# A nanobody against a DUF402 domain-containing protein

The target is a DUF402 domain-containing protein from Bacillota, or possibly one domain of it: MNVDYIDFKTVSLTSKLDTSIGAELQLTQTGKVSVKLPEEWSGFAFLYLNIVIHDPEDKYFVFDITTETVIKLPDDVKEFSEEAMNAGMEIAQDKTFEAIRGISVAMGINELDLSGK

The starting nanobody is: EVQLVESGGGLVQAGGSLRLSCAASGFSFFASSMDWYRQAPGKQRVVVASIDFLGSTDYSNSVKGRFTISRDNAKNTVYLQMNSLKPEDTAVYYCAAEALDRETIETVRYWGQGTQVTVSS

Predicted structure:
């Protein structure tokens, strides 16, 4: 299914870095996703990705981002489906990892594994 | 309709290995979190392994280092590789998914029917 990318926003961002740790820090990342639809079907869907990147004890580094990706389904599609979710998630993941990479560069932490590769 | 169908269970000697599979349909598999649970006779169902849509894994202490959860998004399938099996691993193993319900667009947990794993000493 082809969906249109409409808009993308970082809607929440929290980060902590304790620079006393030095150069190397082992990180893990987790992710959650949710979807909101307008009350009346309009072909628009709002995908929210939350990604948390942190050291296991949350002692030195926490990066918690939530993004909103807006997609538009083809006009002949009358309901949100598994196929629409799959297509939307590809876009939302790409946009979210692009945002994480850009933010990590601004934070000066390119050497950390923030992308999850 | 959401379906989770486990396979790969059976009887195995202690120290042996089994690979469980769970074929999923009726929801966005690659956007979902997948779990393996087990229920030993007379006990509560407990989680043993989890994998999220990013591929991040988590394990119970009782199976860490012996079990490996993985997913194949192209096949809509989650796996549990179980090595160094012990008699205490004997249980019914259940596949579970946290996925969007098509009608409510809310995240709910779906369950498979389970597959029996029996480890003889």
């Amino acid at each position: 299914m082809n969906v249109d990318y409409i808009d993308f926003k970082t809607v929440s961002l929290t980060s902590k870095l304790d620079t006393s740790i030095g150069a190397e820090l082992q990180l893990t990342q987790t992710g959650k996703v949710s979807v909101k639809l307008p009350e009346e079907w309009s072909g628009f869907a709002f995908l929210y990705l939350n990604i948390v990147i942190h050291d296991p004890e949350d002692k030195y580094f926490v990066f918690d981002i939530t993004t909103e990706t807006v997609i538009k389904l083809p006009d002949d599609v009358k309901e949100f489906s598994e196929e629409a979710m799959n297509a939307g998630m590809e876009i939302a993941q790409d946009k979210t990892f692009e945002a994480i990479r850009g933010i990590s560069v601004a934070m000066g932490i390119n050497e950390l594994d923030l992308s999850g590769k | 309709e959401v379906q989770l169908v486990e396979s790969g269970g059976g009887l195995v000697q202690a120290g042996g290995s089994l690979r469980l599979s769970c074929a999923a349909s009726g929801f966005s598999f690659f956007a979902s979190s997948m779990d393996w649970y087990r229920q030993a006779p007379g006990k509560q169902r407990v989680v043993v392994a989890s994998i999220d849509f990013l591929g991040s894994t988590d394990y119970s202490n009782s199976v860490k280092g012996r079990f490996t959860i993985s997913r194949d998004n192209a096949k809509n399938t989650v796996y549990l590789q179980m090595n160094s099996l012990k008699p205490e691993d004997t249980a019914v193993y259940y596949c579970a998914a946290e996925a969007l319900d098509r009608e409510t667009i809310e995240t709910v947990r779906y369950w498979g029917q389970g597959t029996q794993v029996t480890v003889s000493s």

The site combines target strands, notably Gln29 to Val35, with a helical surface bearing Met85, Asn86, Met89, Gln93 and Phe97. The nanobody's CDR1 loop lies against the helical part, CDR2 spans both parts, and CDR3 reaches target Val35 and Leu37. Numbering is sequential along each chain, and all mutations are in the nanobody. The structures are computer models, and every effect on binding is predicted from them, not measured.

## The CDR1 and CDR3 flanks

The first design changes phenylalanine 29 to threonine and threonine 107 to tyrosine. Phe29 has no lasting contact with the target, and Thr107 only grazes target Val33. Predicted binding is weaker, so the starting sequence remains the current lead. The variant cannot be placed reliably on the target, leaving no contacts to explain the result.

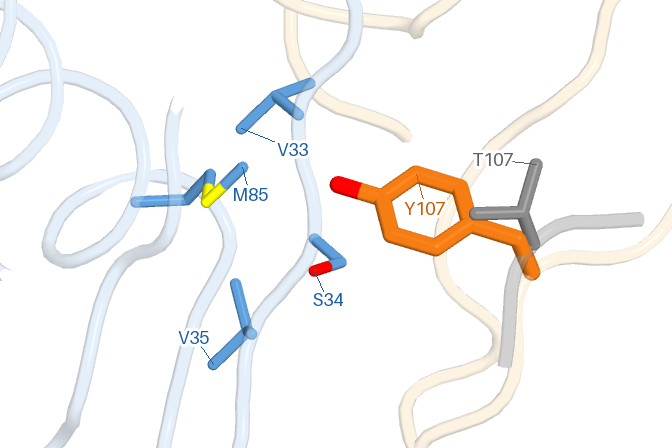
Threonine 107 to tyrosine near target Val33, Ser34, Val35 and Met85, with the old side chain gray, the new one orange and target residues blue. Throughout, dashed lines are the polar contacts of just the one model drawn; the text goes by what most predictions agree on, which may be fewer bonds.

Next come phenylalanine 30 to lysine and arginine 102 to proline. Phe30 rests on target Met89, while Arg102 has no regular partner. Predicted binding is stronger, and this design becomes the current lead. Lys30 lies against target Asn86 and hydrogen-bonds to its backbone. Pro102 brushes target Phe80, against which the nanobody's Ile105 now settles. Either the new bond or a stiffer CDR3 could be responsible.

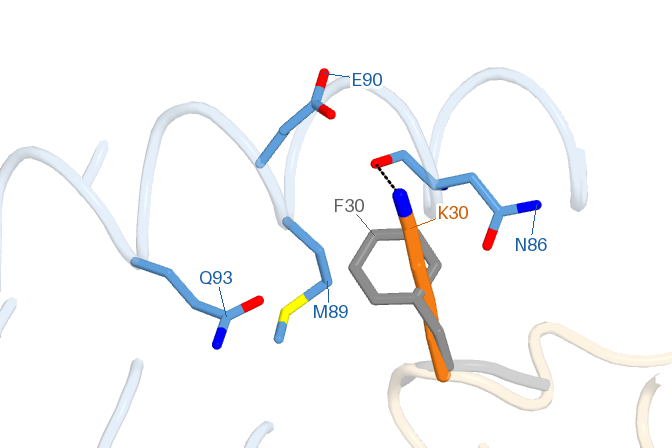
Phenylalanine 30 to lysine beside target Asn86, Met89, Glu90 and Gln93.

## The strand backbone and nearby nonpolar patches

Aspartate 52 to glutamine and serine 56 to glycine replace residues that hydrogen-bond to the target backbone, at Gly31 and Gln29 respectively. The pair weakens predicted binding and is dropped. Gln52 touches target Thr30 and Gly56 scarcely reaches target Gln29, but neither bond survives. Losing this polar anchoring may be the cost, though the two positions need not share it equally.

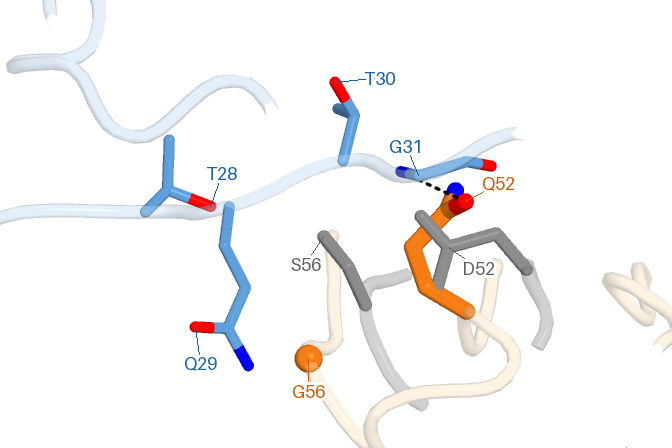
Aspartate 52 to glutamine and serine 56 to glycine along target Thr28 to Gly31.

Another design changes lysine 30 to leucine and isoleucine 105 to glycine. Lys30 engages target Asn86, and Ile105 covers target Val35, Leu37 and Phe80. Binding is predicted to be stronger, and both mutations are kept. Leu30 meets target Met89, a suitable nonpolar partner, while Gly105 gives up most of its predecessor's contact. Elsewhere, the nanobody's Ala31 and Phe53 gain target Val33, and Phe53 also reaches target Ile51. This suggests closer seating on the strands, which cannot be credited to either mutation alone.

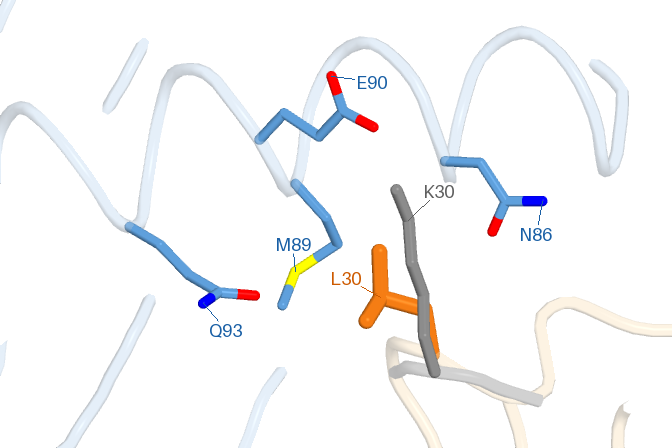
Lysine 30 to leucine beside target Asn86, Met89, Glu90 and Gln93.

Serine 56 to glycine now comes with leucine 100 to isoleucine. Ser56 bonds to the backbone of target Gln29, and Leu100 sits on target Ser34, Val35 and Met85. With stronger predicted binding, this becomes the current lead. Ile100 keeps the same partners, Gly56 loses the bond, and the nanobody's Asp52 now also presses against target Gly31. Isoleucine's branching may suit the patch better. The serine's bond appears dispensable, pointing to Gln52 as the likelier liability in the earlier pairing.

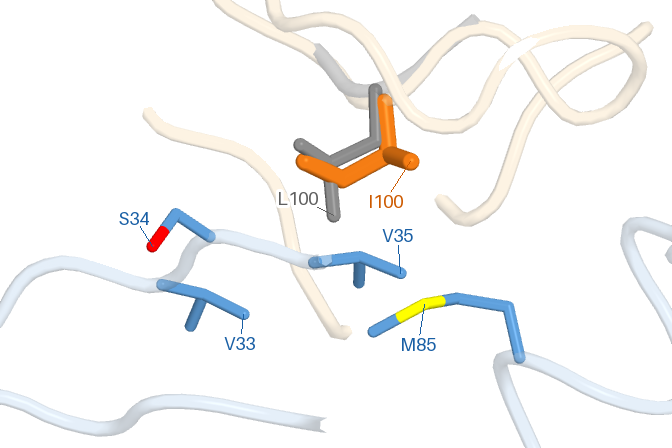
Leucine 100 to isoleucine against target Val33, Ser34, Val35 and Met85.

## The rim at target Glu82

Glycine 26 to serine and phenylalanine 27 to isoleucine alter residues that only skim target Glu82. Predicted binding is far weaker, and the current lead stands. The new residues still skim Glu82, but the nanobody's Leu30, Phe53 and Ile100 lose target Met89, Ile51 and Ser34 respectively. The original pair probably helps shape CDR1, through glycine's backbone freedom or phenylalanine's internal packing.

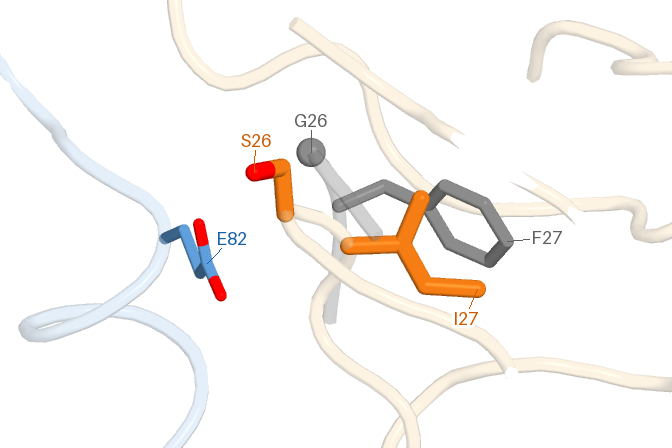
Glycine 26 to serine and phenylalanine 27 to isoleucine near target Glu82.

## Where strands and helix meet

The next mutations are alanine 31 to aspartate and leucine 54 to aspartate. Ala31 nestles among target Val33, Met85 and Met89, while Leu54 contacts target Gln29 to Gly31, Ile51 and Phe97. The result is much weaker predicted binding, and neither is retained. Modelling yields no dependable bound arrangement, plausibly because burying carboxylates in these largely nonpolar surroundings strips them of water without compensation.

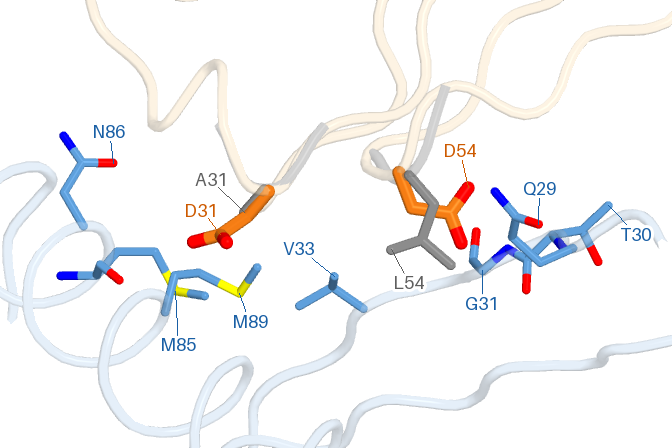
Alanine 31 to aspartate and leucine 54 to aspartate, overlaid on the earlier design's pose, near target Gln29 to Gly31, Val33, Met85 and Met89.

Serine 33 to proline is paired with aspartate 52 to glutamate. Ser33 lightly touches target Gly31, whereas Asp52 bonds to that residue's backbone and lies against it and target Thr30. Predicted binding weakens sharply, so the design is set aside. Glu52 preserves the bond, but Pro33 has no stable contact, and nanobody residues 30, 31 and 53 lose some packing. Proline may distort the end of CDR1, or the longer acid may displace CDR2.

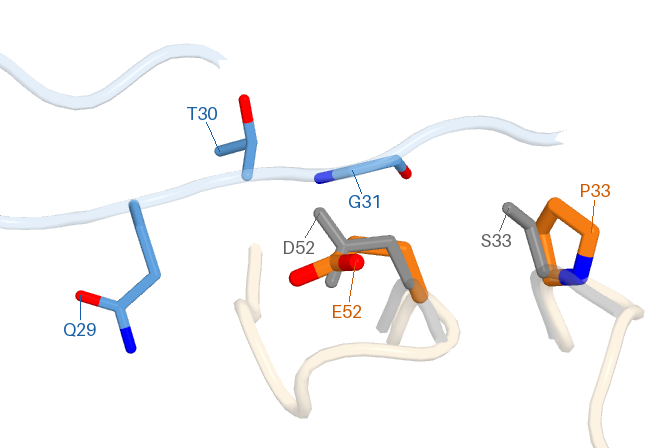
Serine 33 to proline and aspartate 52 to glutamate beside target Gln29, Thr30 and Gly31.

Aspartate 52 to threonine and phenylalanine 53 to serine change that same hydrogen-bonding residue and its neighbor, whose ring contacts target Gly31 to Val33, Leu49, Ile51, Met89 and Gln93. Against the current lead, predicted binding is far weaker. Thr52 touches target Gly31 without bonding, and Ser53 makes only glancing contacts. The space vacated by the ring probably compounds the loss of the bond.

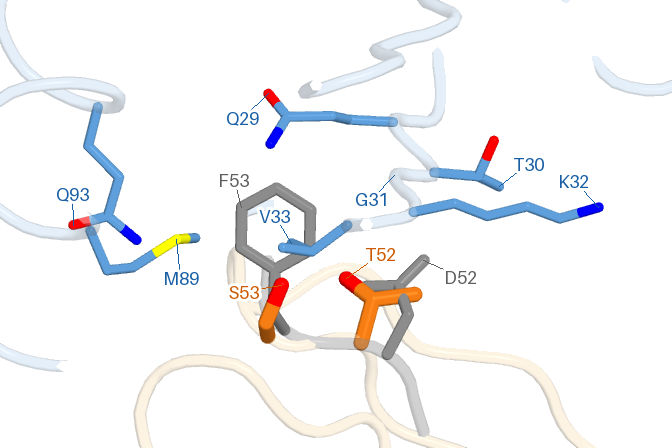
Aspartate 52 to threonine and phenylalanine 53 to serine among target Gln29 to Val33, Met89 and Gln93.

A further design takes alanine 31 to isoleucine and phenylalanine 53 to tyrosine, at positions that share target Val33 and Met89. It is predicted to bind much more weakly and is discarded. Ile31 retains alanine's partners, but Tyr53 loses target Ile51, Met89 and Gln93. The added hydroxyl, or crowding by isoleucine, may push the ring away from the helix.

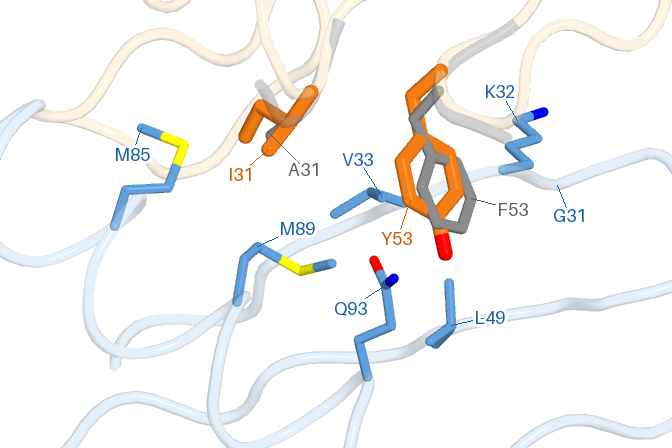
Alanine 31 to isoleucine and phenylalanine 53 to tyrosine among target Val33, Leu49, Met85, Met89 and Gln93.

Alanine 31 to isoleucine is then combined with leucine 54 to histidine. Ala31 faces target Met85 and Met89, and Leu54 reaches target Ile51 and Phe97. Far weaker predicted binding leaves the current lead in place. No trustworthy pose emerges, so excess bulk at 31 and unwelcome polarity at 54 remain conjectures.

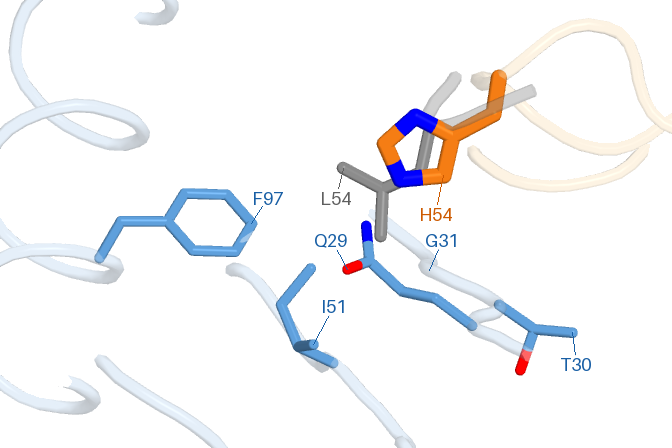
Leucine 54 to histidine near target Gln29 to Gly31, Ile51 and Phe97.

Aspartate 52 to glutamate and leucine 54 to tyrosine both replace residues lying along target Thr30 and Gly31. Predicted binding is again much weaker, and neither is adopted. Glu52 maintains aspartate's contacts. Tyr54 hydrogen-bonds to target Gln29 and reaches target Leu114, but leaves Thr30 and Gly31. A close fit to the strand may matter more than added reach, although glutamate's length could also contribute.

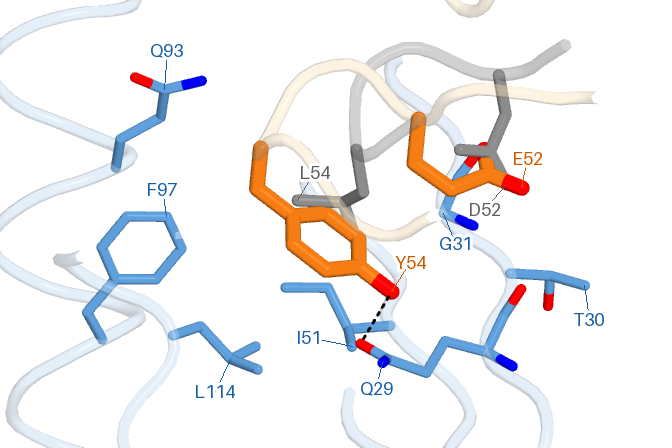
Aspartate 52 to glutamate and leucine 54 to tyrosine with target Gln29 to Gly31, Ile51, Phe97 and Leu114.

## Along the helix, from target Ser81 to Phe97

Proline 102 to lysine comes with glutamate 103 to aspartate. Pro102 rests on target Ser81, and Glu103 just reaches target Leu37. Predicted binding is essentially unchanged, and the current lead stays. Lys102 keeps the Ser81 contact, while Asp103 lies near the similarly charged target Glu79. This edge seems tolerant, although opposing effects could cancel.

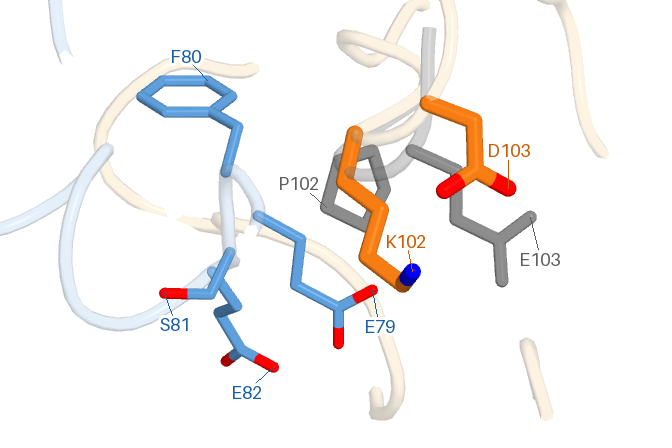
Proline 102 to lysine and glutamate 103 to aspartate beside target Glu79 to Glu82.

Leucine 54 to phenylalanine accompanies aspartate 101 to asparagine. Leu54 bridges the target's strands and Phe97, while Asp101 makes no persistent contact. Predicted binding is weaker, and the pair is dropped. Asn101 also lacks a partner, and Phe54, like tyrosine, trades target Thr30 and Gly31 for Leu114. Position 54 seems to need leucine's shape as well as its nonpolar character, though Asn101 may contribute.

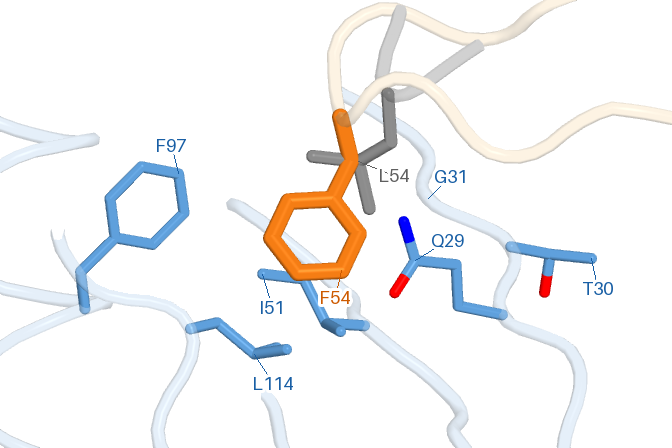
Leucine 54 to phenylalanine among target Gln29 to Gly31, Ile51, Phe97 and Leu114.

Another design changes serine 28 to leucine and proline 102 to phenylalanine. Ser28 touches target Met85 and hydrogen-bonds to target Asn86, while Pro102 meets target Ser81. Binding is predicted to be far weaker, so neither is kept. Both larger residues touch more of the target, but the Asn86 bond disappears and nanobody residues 30, 31 and 53 lose packing. Added bulk may unseat the center of the interface.

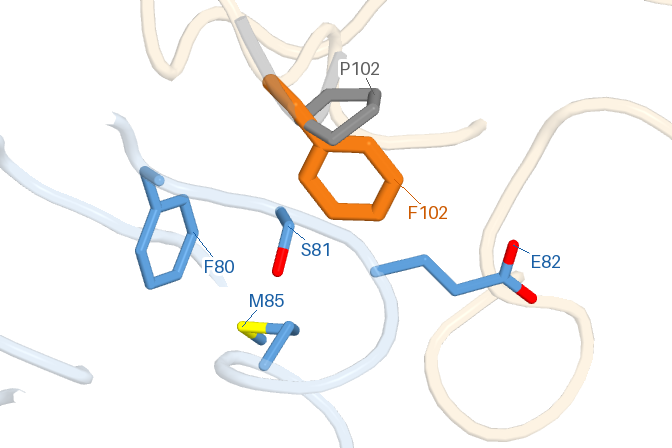
Proline 102 to phenylalanine near target Phe80, Ser81, Glu82 and Met85.

Serine 28 to threonine is paired with glycine 105 to methionine. Ser28 bonds to target Asn86, and Gly105 grazes target Val35 and Leu37. Much weaker predicted binding rules this design out. Thr28 keeps target Met85 but loses the bond. Met105 covers target Val35, Leu37 and Phe80, as isoleucine did, while nanobody residues 31, 52 and 53 lose contacts. The missing bond may matter, or bulk at 105 may prop the nanobody away from the strands.

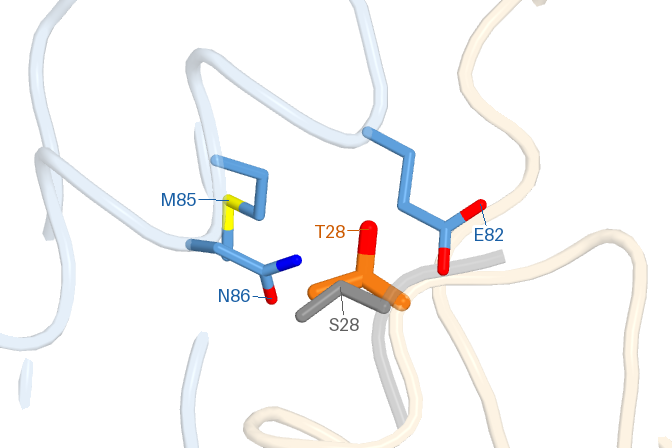
Serine 28 to threonine beside target Glu82, Met85 and Asn86.

Proline 102 to phenylalanine now joins threonine 107 to isoleucine. Pro102 lies on target Ser81, and Thr107 brushes target Val33 and Ser34. Predicted binding is about the same, and the current lead is retained. Phe102 spreads over target Phe80 to Glu82 and Met85, while Ile107 only skims target Val33. The ring appears tolerated, making Leu28 the likelier cause of the earlier loss.

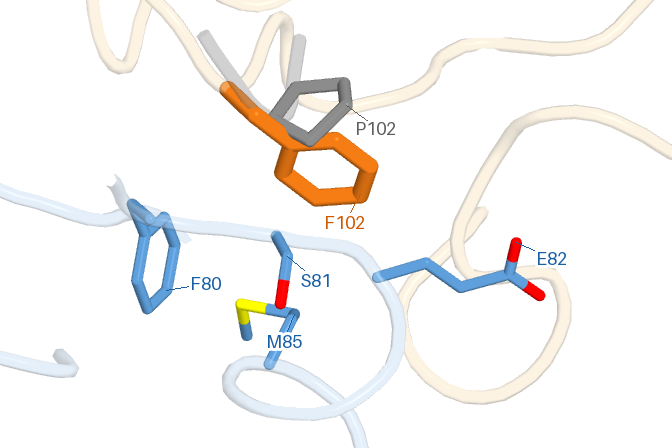
Proline 102 to phenylalanine against target Phe80 to Glu82 and Met85.

## The whole interface

The best design overall, predicted to bind far more strongly than the start, differs from it by Leu30, Gly56, Ile100, Pro102 and Gly105: EVQLVESGGGLVQAGGSLRLSCAASGFSFLASSMDWYRQAPGKQRVVVASIDFLGGTDYSNSVKGRFTISRDNAKNTVYLQMNSLKPEDTAVYYCAAEAIDPETGETVRYWGQGTQVTVSS

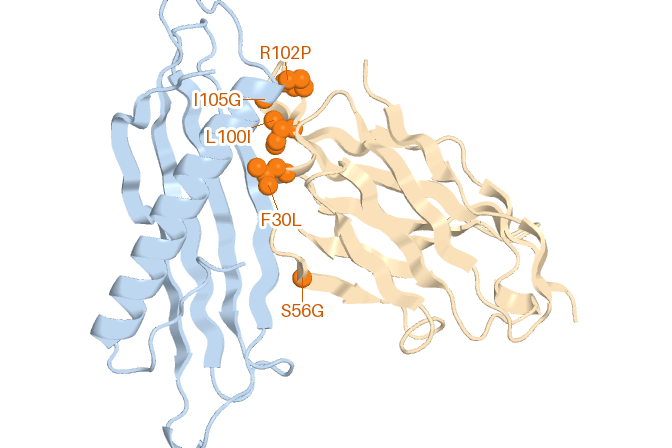
The final complex, with the target pale blue, the nanobody pale orange and side chains that differ from the start as orange spheres.

The predictions favor a closely fitted nonpolar center where the target's strands and helix meet: a small alanine at nanobody position 31, an unsubstituted phenyl ring at 53 and leucine at 54. Short polar residues flank it, with Asp52 bonding to the backbone of target Gly31 and Ser28 to target Asn86. Aliphatic Leu30 and Ile100 cover target Met89 and the patch around target Val35 and Met85, while position 102 accepts varied side chains.

Because mutations came in pairs, these preferences are inferences. The predictions argue against charge or extra bulk at 31 and 54, longer side chains at 52, and changes to Gly26, Phe27 or Ser28. They favor keeping 105 small and avoiding extra contact at the rim that comes at the expense of the center.